# Nanobody variants against a START-like domain-containing protein

The target was a START-like domain-containing protein from Bacteroidota.

Target sequence: MQTKEKYQLEVTVNASPQLLYQYISTPAGLASWYADDVRANEEIYTFVWNGVEEAAQILRKKLDDHIRFHWEDDNDASTYFEIKINVNDMTQEVSLIITDFALPNEIEEAKQLWELQINDLKAKIGAN

Starting nanobody, numbered sequentially along the chain: QLQLVESGGGLVQAGGSLRLSCTASGFGATTGWFRQGPGKEREFVASITAGLGTTYYADSVKGRFTISRDNAKNTLYLQMNSLKSEDTAVYYCATTGELMNVPLKVSDIDYWGKGTRVTVSS

Computed backbone of the complex, before any changes:
């Protein structure tokens, strides 16, 4: 029995929460850095990589704060991925906190992929 | 100033029905009901989303309770049918600015009402 486990990473992104939210929560924003294309029908987003479509339902979202998805083809209903905007109270530094699920032996590779994708986001919005 | 005011609680015999109301100056993106029985933790009962009106119910009340909302009156309802003694609790109206397409947890809630007591006699 394969069981995915929760993991998390945090990446500093030198941009405002309002700008970041546009890129993490909208089809156009996500298509600029995360997927090749993104379409939405109500609260279901269809992500496209290399012509392959992957549908996810929005589980939770809050303006300028976060969005969380569940992959429709994942039979484990407890899994999700979430992109959350974090503002450090003391320094006002802005970061993205990613919470996601993967098999234990895949977690380090998954974190590396997230970091590469977020680096693409930073380049798109000029936050290097 | 957001205020949530519950009403409609009272004493009812097992098998009976009761309708709770919650009035507010405004509700967030997800609104619902929690309850706290004697010596127990506050637990989720039901919720409804603002946009699509999607509803969620705790397993213990599914099929017996119905959540609904009257946007014109800014009022949330909980219709409780086939009441059991284990439904005895203080019932709380709750709201969050977060869209929640999942059952709510106490930690998700931004704003609570003061509660209305429901007692189900055997």
């Amino acid at each position: 029995m394969q069981t995915k486990e929760k993991y998390q990473l945090e990446v500093t992104v030198n941009a405002s929460p309002q700008l970041l939210y546009q890129y993490i929560s909208t089809p156009a924003g996500l298509a600029s850095w995360y997927a090749d294309d993104v379409r939405a029908n109500e609260e279901i987003y269809t992500f496209v990589w290399n012509g392959v479509e992957e549908a996810a339902q929005i589980l939770r979202k809050k303006l300028d704060d976060h969005i969380r998805f569940h992959w429709e083809d994942d039979n484990d209903a407890s899994t999700y991925f979430e992109i959350k905007i974090n503002v450090n109270d003391m320094t006002q530094e802005v970061s993205l906190i990613i919470t996601d699920f993967a098999l234990p032996n895949e977690i380090e590779e998954a974190k590396q992929l997230w970091e590469l994708q977020i680096n693409d986001l930073k380049a798109k919005i000029g936050a290097n | 100033q957001l205020q949530l005011v519950e009403s409609g609680g009272g004493l009812v015999q097992a098998g009976g029905s009761l309708r709770l109301s919650c009035t507010a100056s405004g509700f967030g993106a997800t609104t619902g009901w929690f309850r706290q029985g004697p010596g127990k933790e506050r637990e989720f009962v039901a919720s409804i989303t603002a946009g699509l009106g999607t509803t969620y119910y705790a397993d213990s009340v599914k099929g017996r309770f119905t959540i609904s909302r009257d946007n014109a009156k800014n009022t949330l309802y909980l219709q409780m049918n086939s009441l059991k003694s284990e439904d005895t609790a203080v019932y709380y109206c709750a709201t969050t600015g977060e869209l929640m397409n999942v059952p709510l947890k106490v930690s998700d809630i931004d704003y609570w009402g003061k509660g209305t007591r429901v007692t189900v006699s055997s």

All structures and effects on binding were predicted by computer, and none was measured.

## E98Y

E98Y was predicted to bind far more weakly than the starting design, which remained the running best. Binder E98 had lain against target R60, K62 and H66, forming a salt bridge with R60 and a hydrogen bond to H66. With tyrosine, the nanobody could not be placed reliably. A bulky, neutral ring probably suited this basic patch poorly.

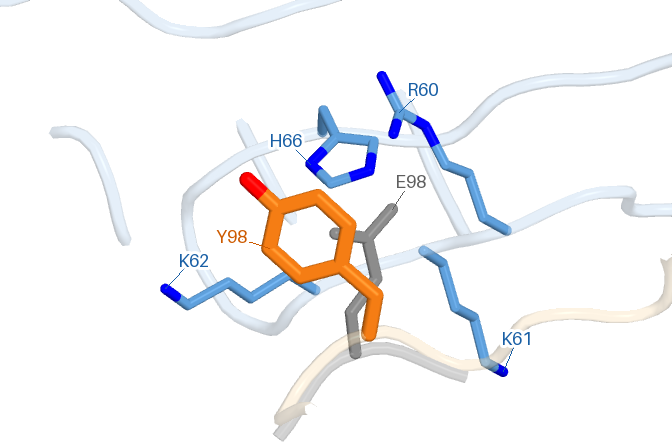
E98Y, with the old side chain in gray, the new one in orange, and target R60, K61, K62 and H66 in blue. Each close-up shows one of several predicted models, with close polar atoms joined by dashes; the text follows the consensus of the predictions, so the two can differ.

## V102E

The predicted effect of V102E on affinity was beneficial, and the variant became the running best. Valine had only grazed target R60, whereas glutamate formed a salt bridge with it, joining binder E98 and D108 around that arginine. The new charge pair was the likely source of the gain, although binder L52 also came to rest against target E42.

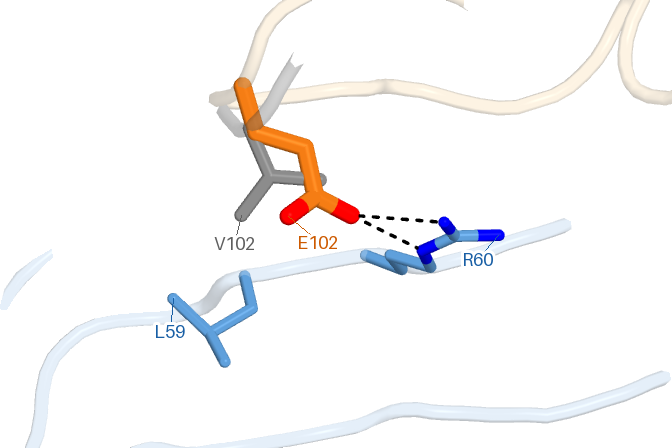
V102E beside target L59 and R60.

## N101K

The modelled outcome of N101K for engagement of the target was a large loss. Binder N101 had hydrogen-bonded to target E43 and the backbone of I58, while lying against L59 and pairing with its backbone. The lysine variant had no dependable binding mode. Although opposite in charge to E43, lysine presumably could not reproduce the geometry of the short amide.

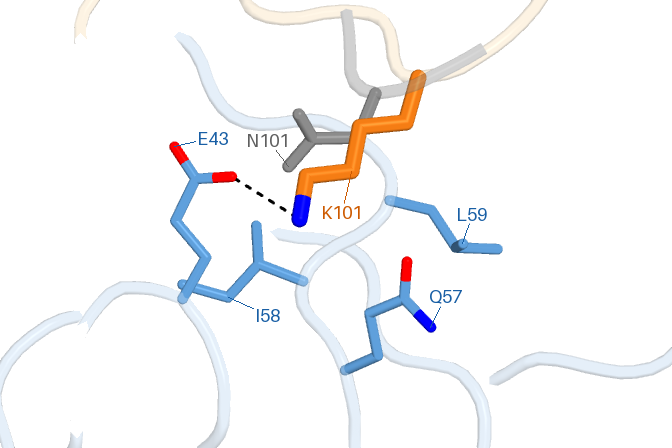
N101K with target E43, Q57, I58 and L59.

## N101R

Against the running best, N101R was computed to bind far more weakly. The hydrogen-bond network of asparagine again gave way to an uncertain complex. The two results suggested that the space between target E43 and the I58–L59 backbone did not accommodate a long, basic side chain.

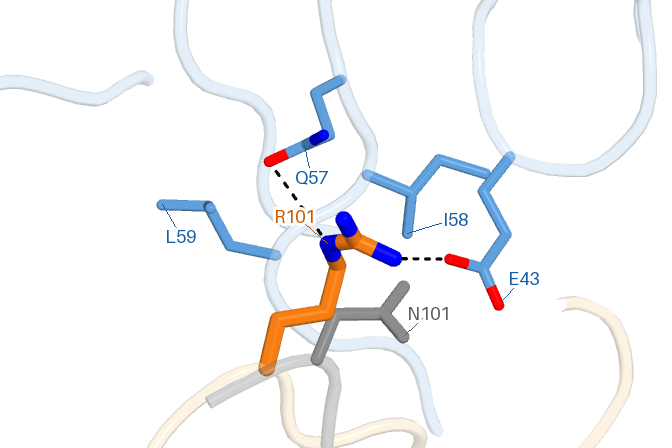
N101R with target E43, Q57, I58 and L59.

## L52G

The expected effect of L52G on affinity was detrimental. Leucine had rested on the target loop residues E42 and E43, and glycine kept no persistent contact with the target. Glutamate has a hydrocarbon stem beneath its charge, which may explain why a nonpolar side chain was useful beside this acidic loop.

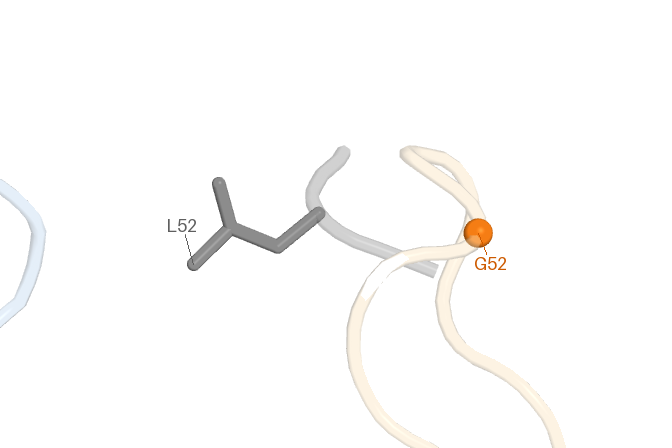
L52G, with the old binder laid onto the new pose and no target residue near enough to draw.

## E102Y

For engagement of the target, E102Y brought a large predicted loss. It removed the carboxylate that had paired with target R60, and no reliable arrangement of the two proteins emerged. As at binder position 98, an aromatic ring appeared to be a poor replacement for a negative charge.

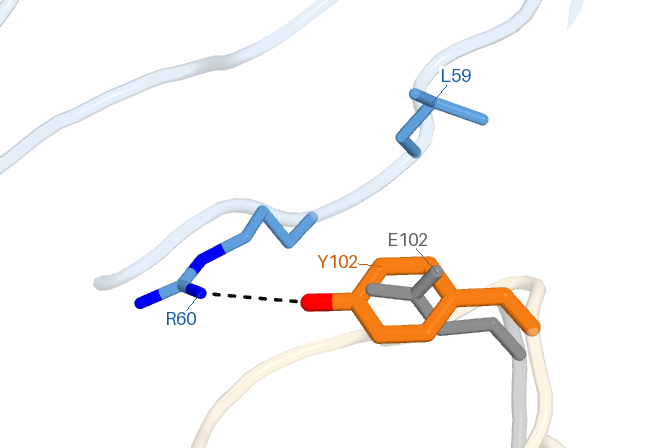
E102Y near target L59 and R60.

## L52A

Modelled binding of L52A was weaker than that of the running best. Alanine only brushed target E42 and E43, where leucine had made close contact. A methyl group seemed too short to cover the loop, in keeping with the glycine result.

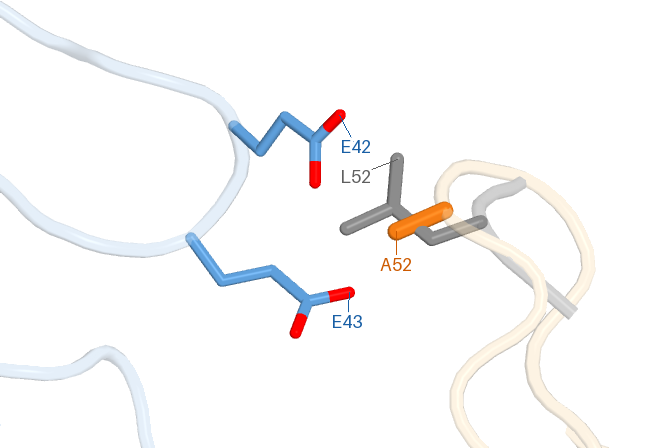
L52A opposite target E42 and E43.

## M100I

The computed effect of M100I on affinity was strongly beneficial, and it was carried forward with V102E. Methionine and isoleucine both lay against target R60, so the contacts did not explain the gain. One possibility was that isoleucine, being β-branched and less flexible, steadied the segment in which binder L99 and N101 paired with the backbone of the target strand.

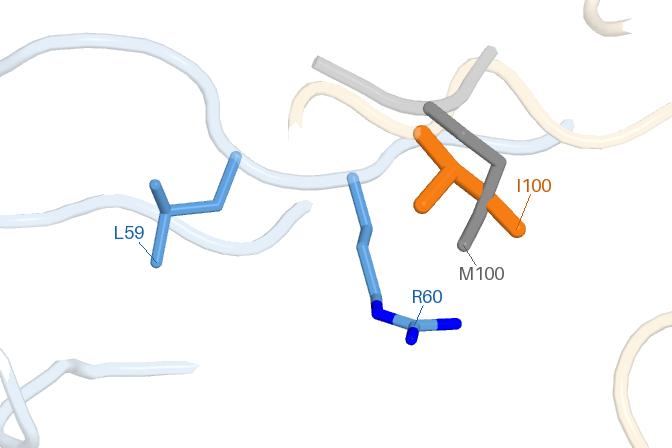
M100I alongside target L59 and R60.

## D108E

The predicted outcome of D108E for target engagement was a loss. Both acids formed a salt bridge with target R60, leaving no obvious cause in the contacts. The extra methylene of glutamate may have required a less favorable conformation to reach the same partner.

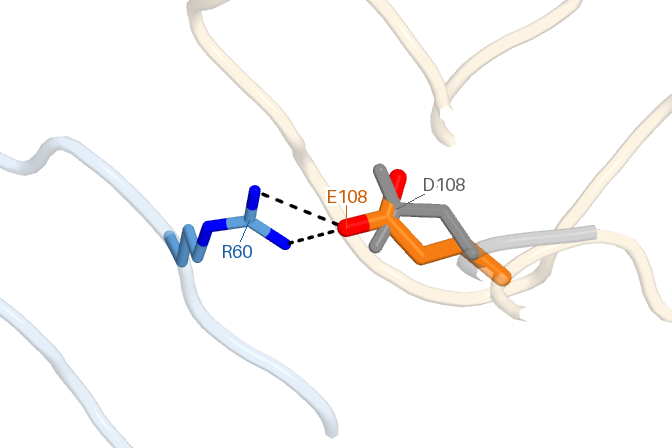
D108E and target R60.

## L52A/K105S

Compared with the running best, L52A/K105S was expected to bind more weakly. Alanine gave up the packing against target E42 and E43, retaining only a glancing contact with E43. Serine removed the positive charge that binder K105 had held near target R60, but made no lasting contact itself. L52A had been unfavorable alone and could account for the loss; the separate effect of K105S remained unknown.

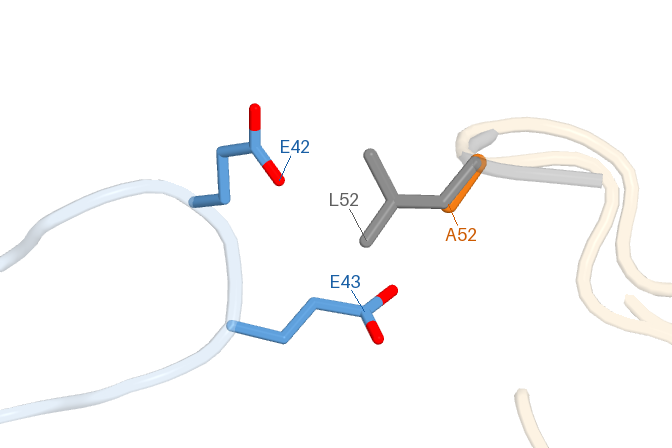
The L52A substitution of this variant, with target E42 and E43.

## E102I

The modelled effect of E102I on affinity was strongly detrimental. The salt bridge with target R60 was replaced by a marginal contact, much like that of the original valine. Isoleucine had suited binder position 100, but position 102 apparently needed to meet the same arginine with a charge.

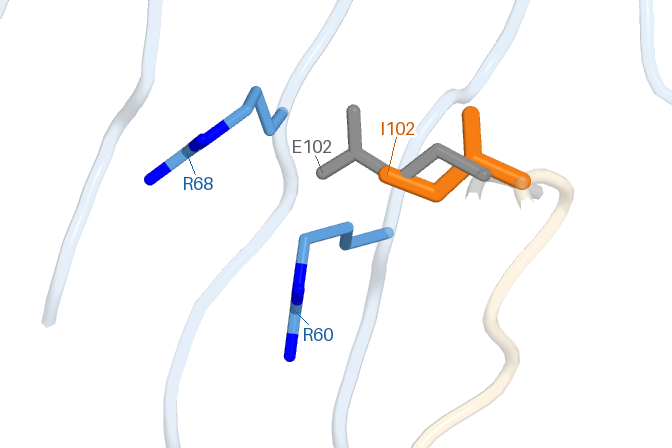
E102I with target R60 and R68.

## L99H

L99H resulted in a loss of predicted engagement. Histidine preserved both the packing and the backbone hydrogen bond that leucine had made with target K61, and it also lay against target E43 and hydrogen-bonded to it. The decline was therefore not evident from the contacts. The cost of stripping water from a polar ring may have outweighed the added bond.

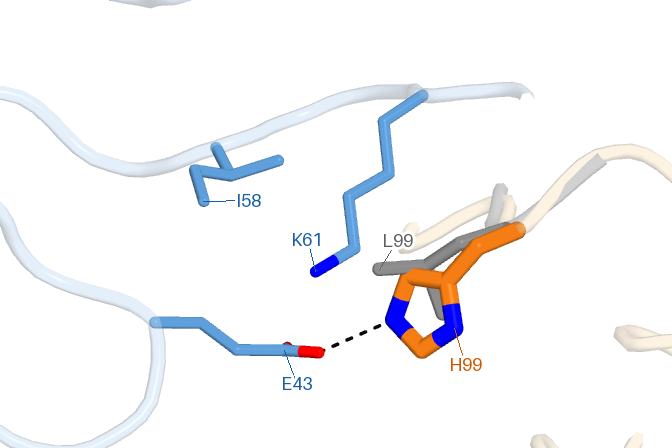
L99H among target E43, I58 and K61.

## E98S

E98S gave weaker computed binding than the running best. Serine lost the salt bridge to target R60 and the hydrogen bond to H66, and only skimmed K61, K62 and H66. New packing between binder L99 and target E43 did not make up the difference. The penalty was milder than with tyrosine, perhaps because serine removed the charge without adding bulk.

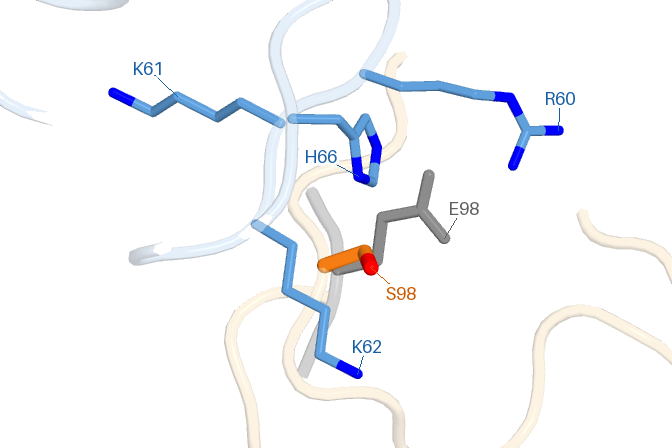
E98S with target R60, K61, K62 and H66.

## E102D/D110W

The predicted effect of E102D/D110W on affinity was severely detrimental. Beforehand, binder E102 had paired with target R60, and binder D110 had lightly touched target K62; afterwards, the nanobody had no well-defined placement. The shorter acid may have fallen short of R60, or tryptophan may have been poorly tolerated near K62, but the two effects could not be separated.

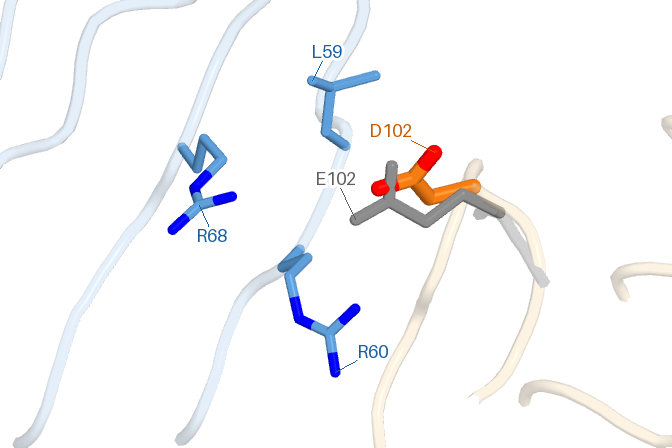
The E102D substitution of this variant, with target L59, R60 and R68.

## L52R

The computed outcome of L52R for engagement of the target was a large loss. Arginine formed salt bridges with target E42 and E43 and kept the packing on E43, so the contacts alone did not account for it. Exposed salt bridges often gain little over hydration, and holding a long side chain in place carries a cost. Together with glycine and alanine, arginine pointed to a preference for nonpolar bulk here.

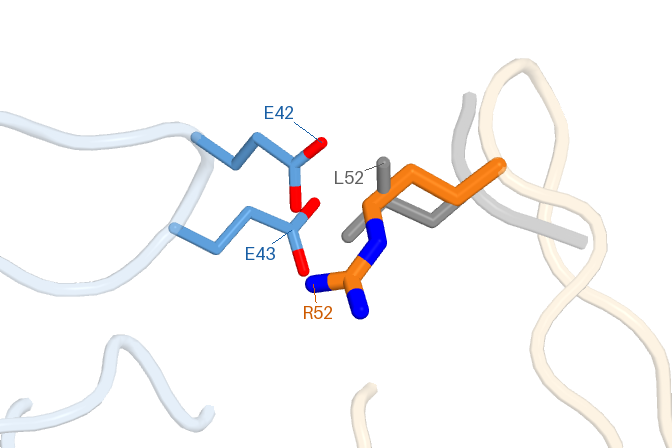
L52R facing target E42 and E43.

## I100P

Relative to the running best, predicted binding of I100P was far weaker. Isoleucine had rested against target R60, whereas the proline variant yielded no trustworthy complex. Proline constrains the main chain and may have distorted the backbone pairing made by binder L99 and N101 on either side.

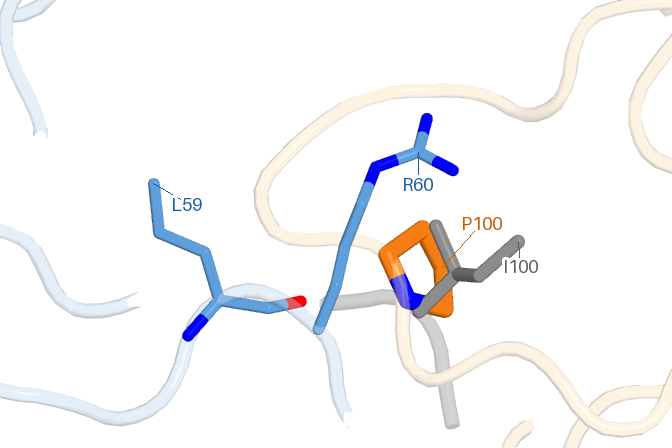
I100P laid onto the earlier design's pose, with target L59 and R60.

## T31S/G97D

The expected effect of T31S/G97D on affinity was beneficial, and both substitutions entered the running best. Neither threonine nor serine at binder position 31 made sustained contact with the target. Binder G97 had grazed target K61 and K62, and D97 grazed only K62. These slight contacts did not explain the gain. Longer-range attraction to the basic strand was plausible, but neither substitution was tested alone.

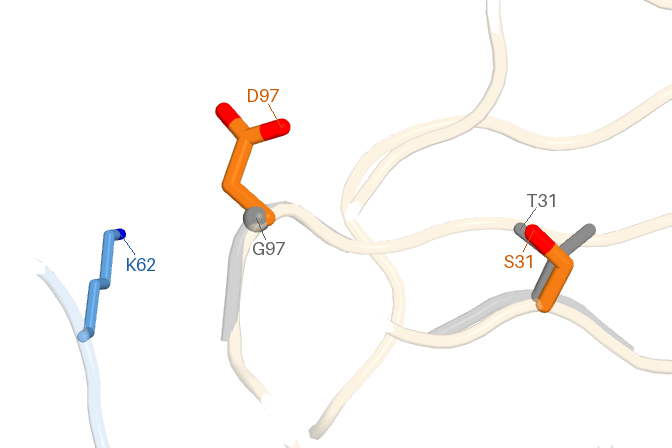
G97D and T31S, with target K62.

## E102R

For target engagement, the modelled outcome of E102R was a large loss. Glutamate had formed a salt bridge with target R60, and reversing its charge left the position of the nanobody unresolved. Repulsion between the arginines probably compounded the loss of that bridge.

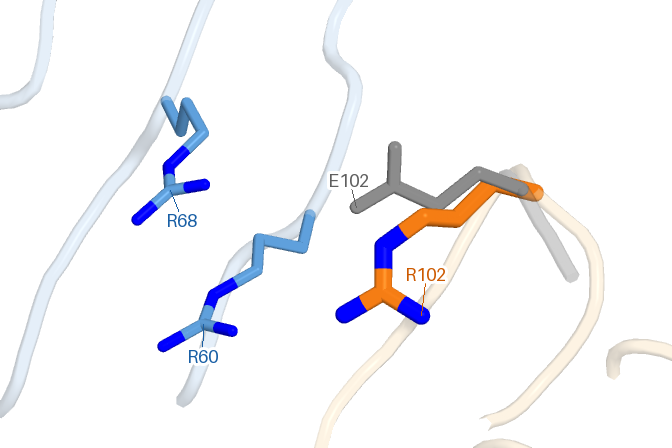
E102R near target R60 and R68.

## The highest-ranked variant

The best variant overall was T31S/G97D/M100I/V102E. It ranked far above the starting design, and its interface was predicted with confidence.

Final sequence: QLQLVESGGGLVQAGGSLRLSCTASGFGATSGWFRQGPGKEREFVASITAGLGTTYYADSVKGRFTISRDNAKNTLYLQMNSLKSEDTAVYYCATTDELINEPLKVSDIDYWGKGTRVTVSS

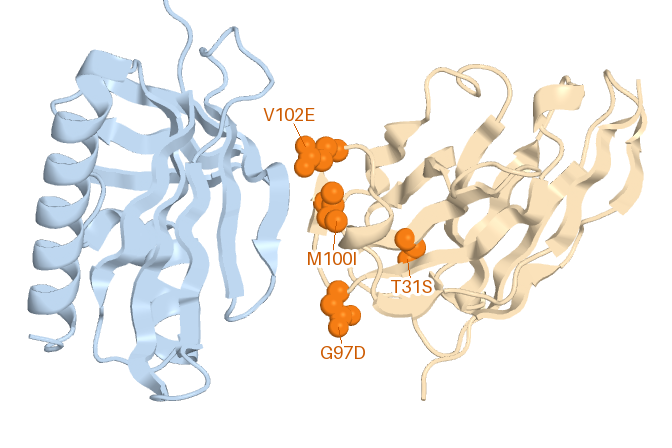
The final complex, with the target in pale blue, the binder in pale orange and the side chains that differ from the start as orange spheres.

## What the predictions favored

The modelled interface centered on binder residues 98–102, which ran along the target strand from I58 to K62, with backbone hydrogen bonds from binder L99 to target K61 and from binder N101 to target L59. Around target R60, the predictions favored acidic binder side chains: glutamate at 98 and 102, and aspartate over glutamate at 108. They favored aliphatic side chains for packing, with leucine at 52 against target E42 and E43, leucine at 99 against target K61, and isoleucine at 100 against target R60. Position 101 was best served by the short amide of asparagine, and binder S31 and D97 were favored as a pair.

The predictions argued against removing the charge at binder positions 98 or 102, placing long basic residues at 101, introducing proline at 100, or shortening the side chain at 52. They also disfavored trading the leucines at 52 and 99 for arginine and histidine, respectively, even though both replacements made new polar bonds to the target's acidic loop.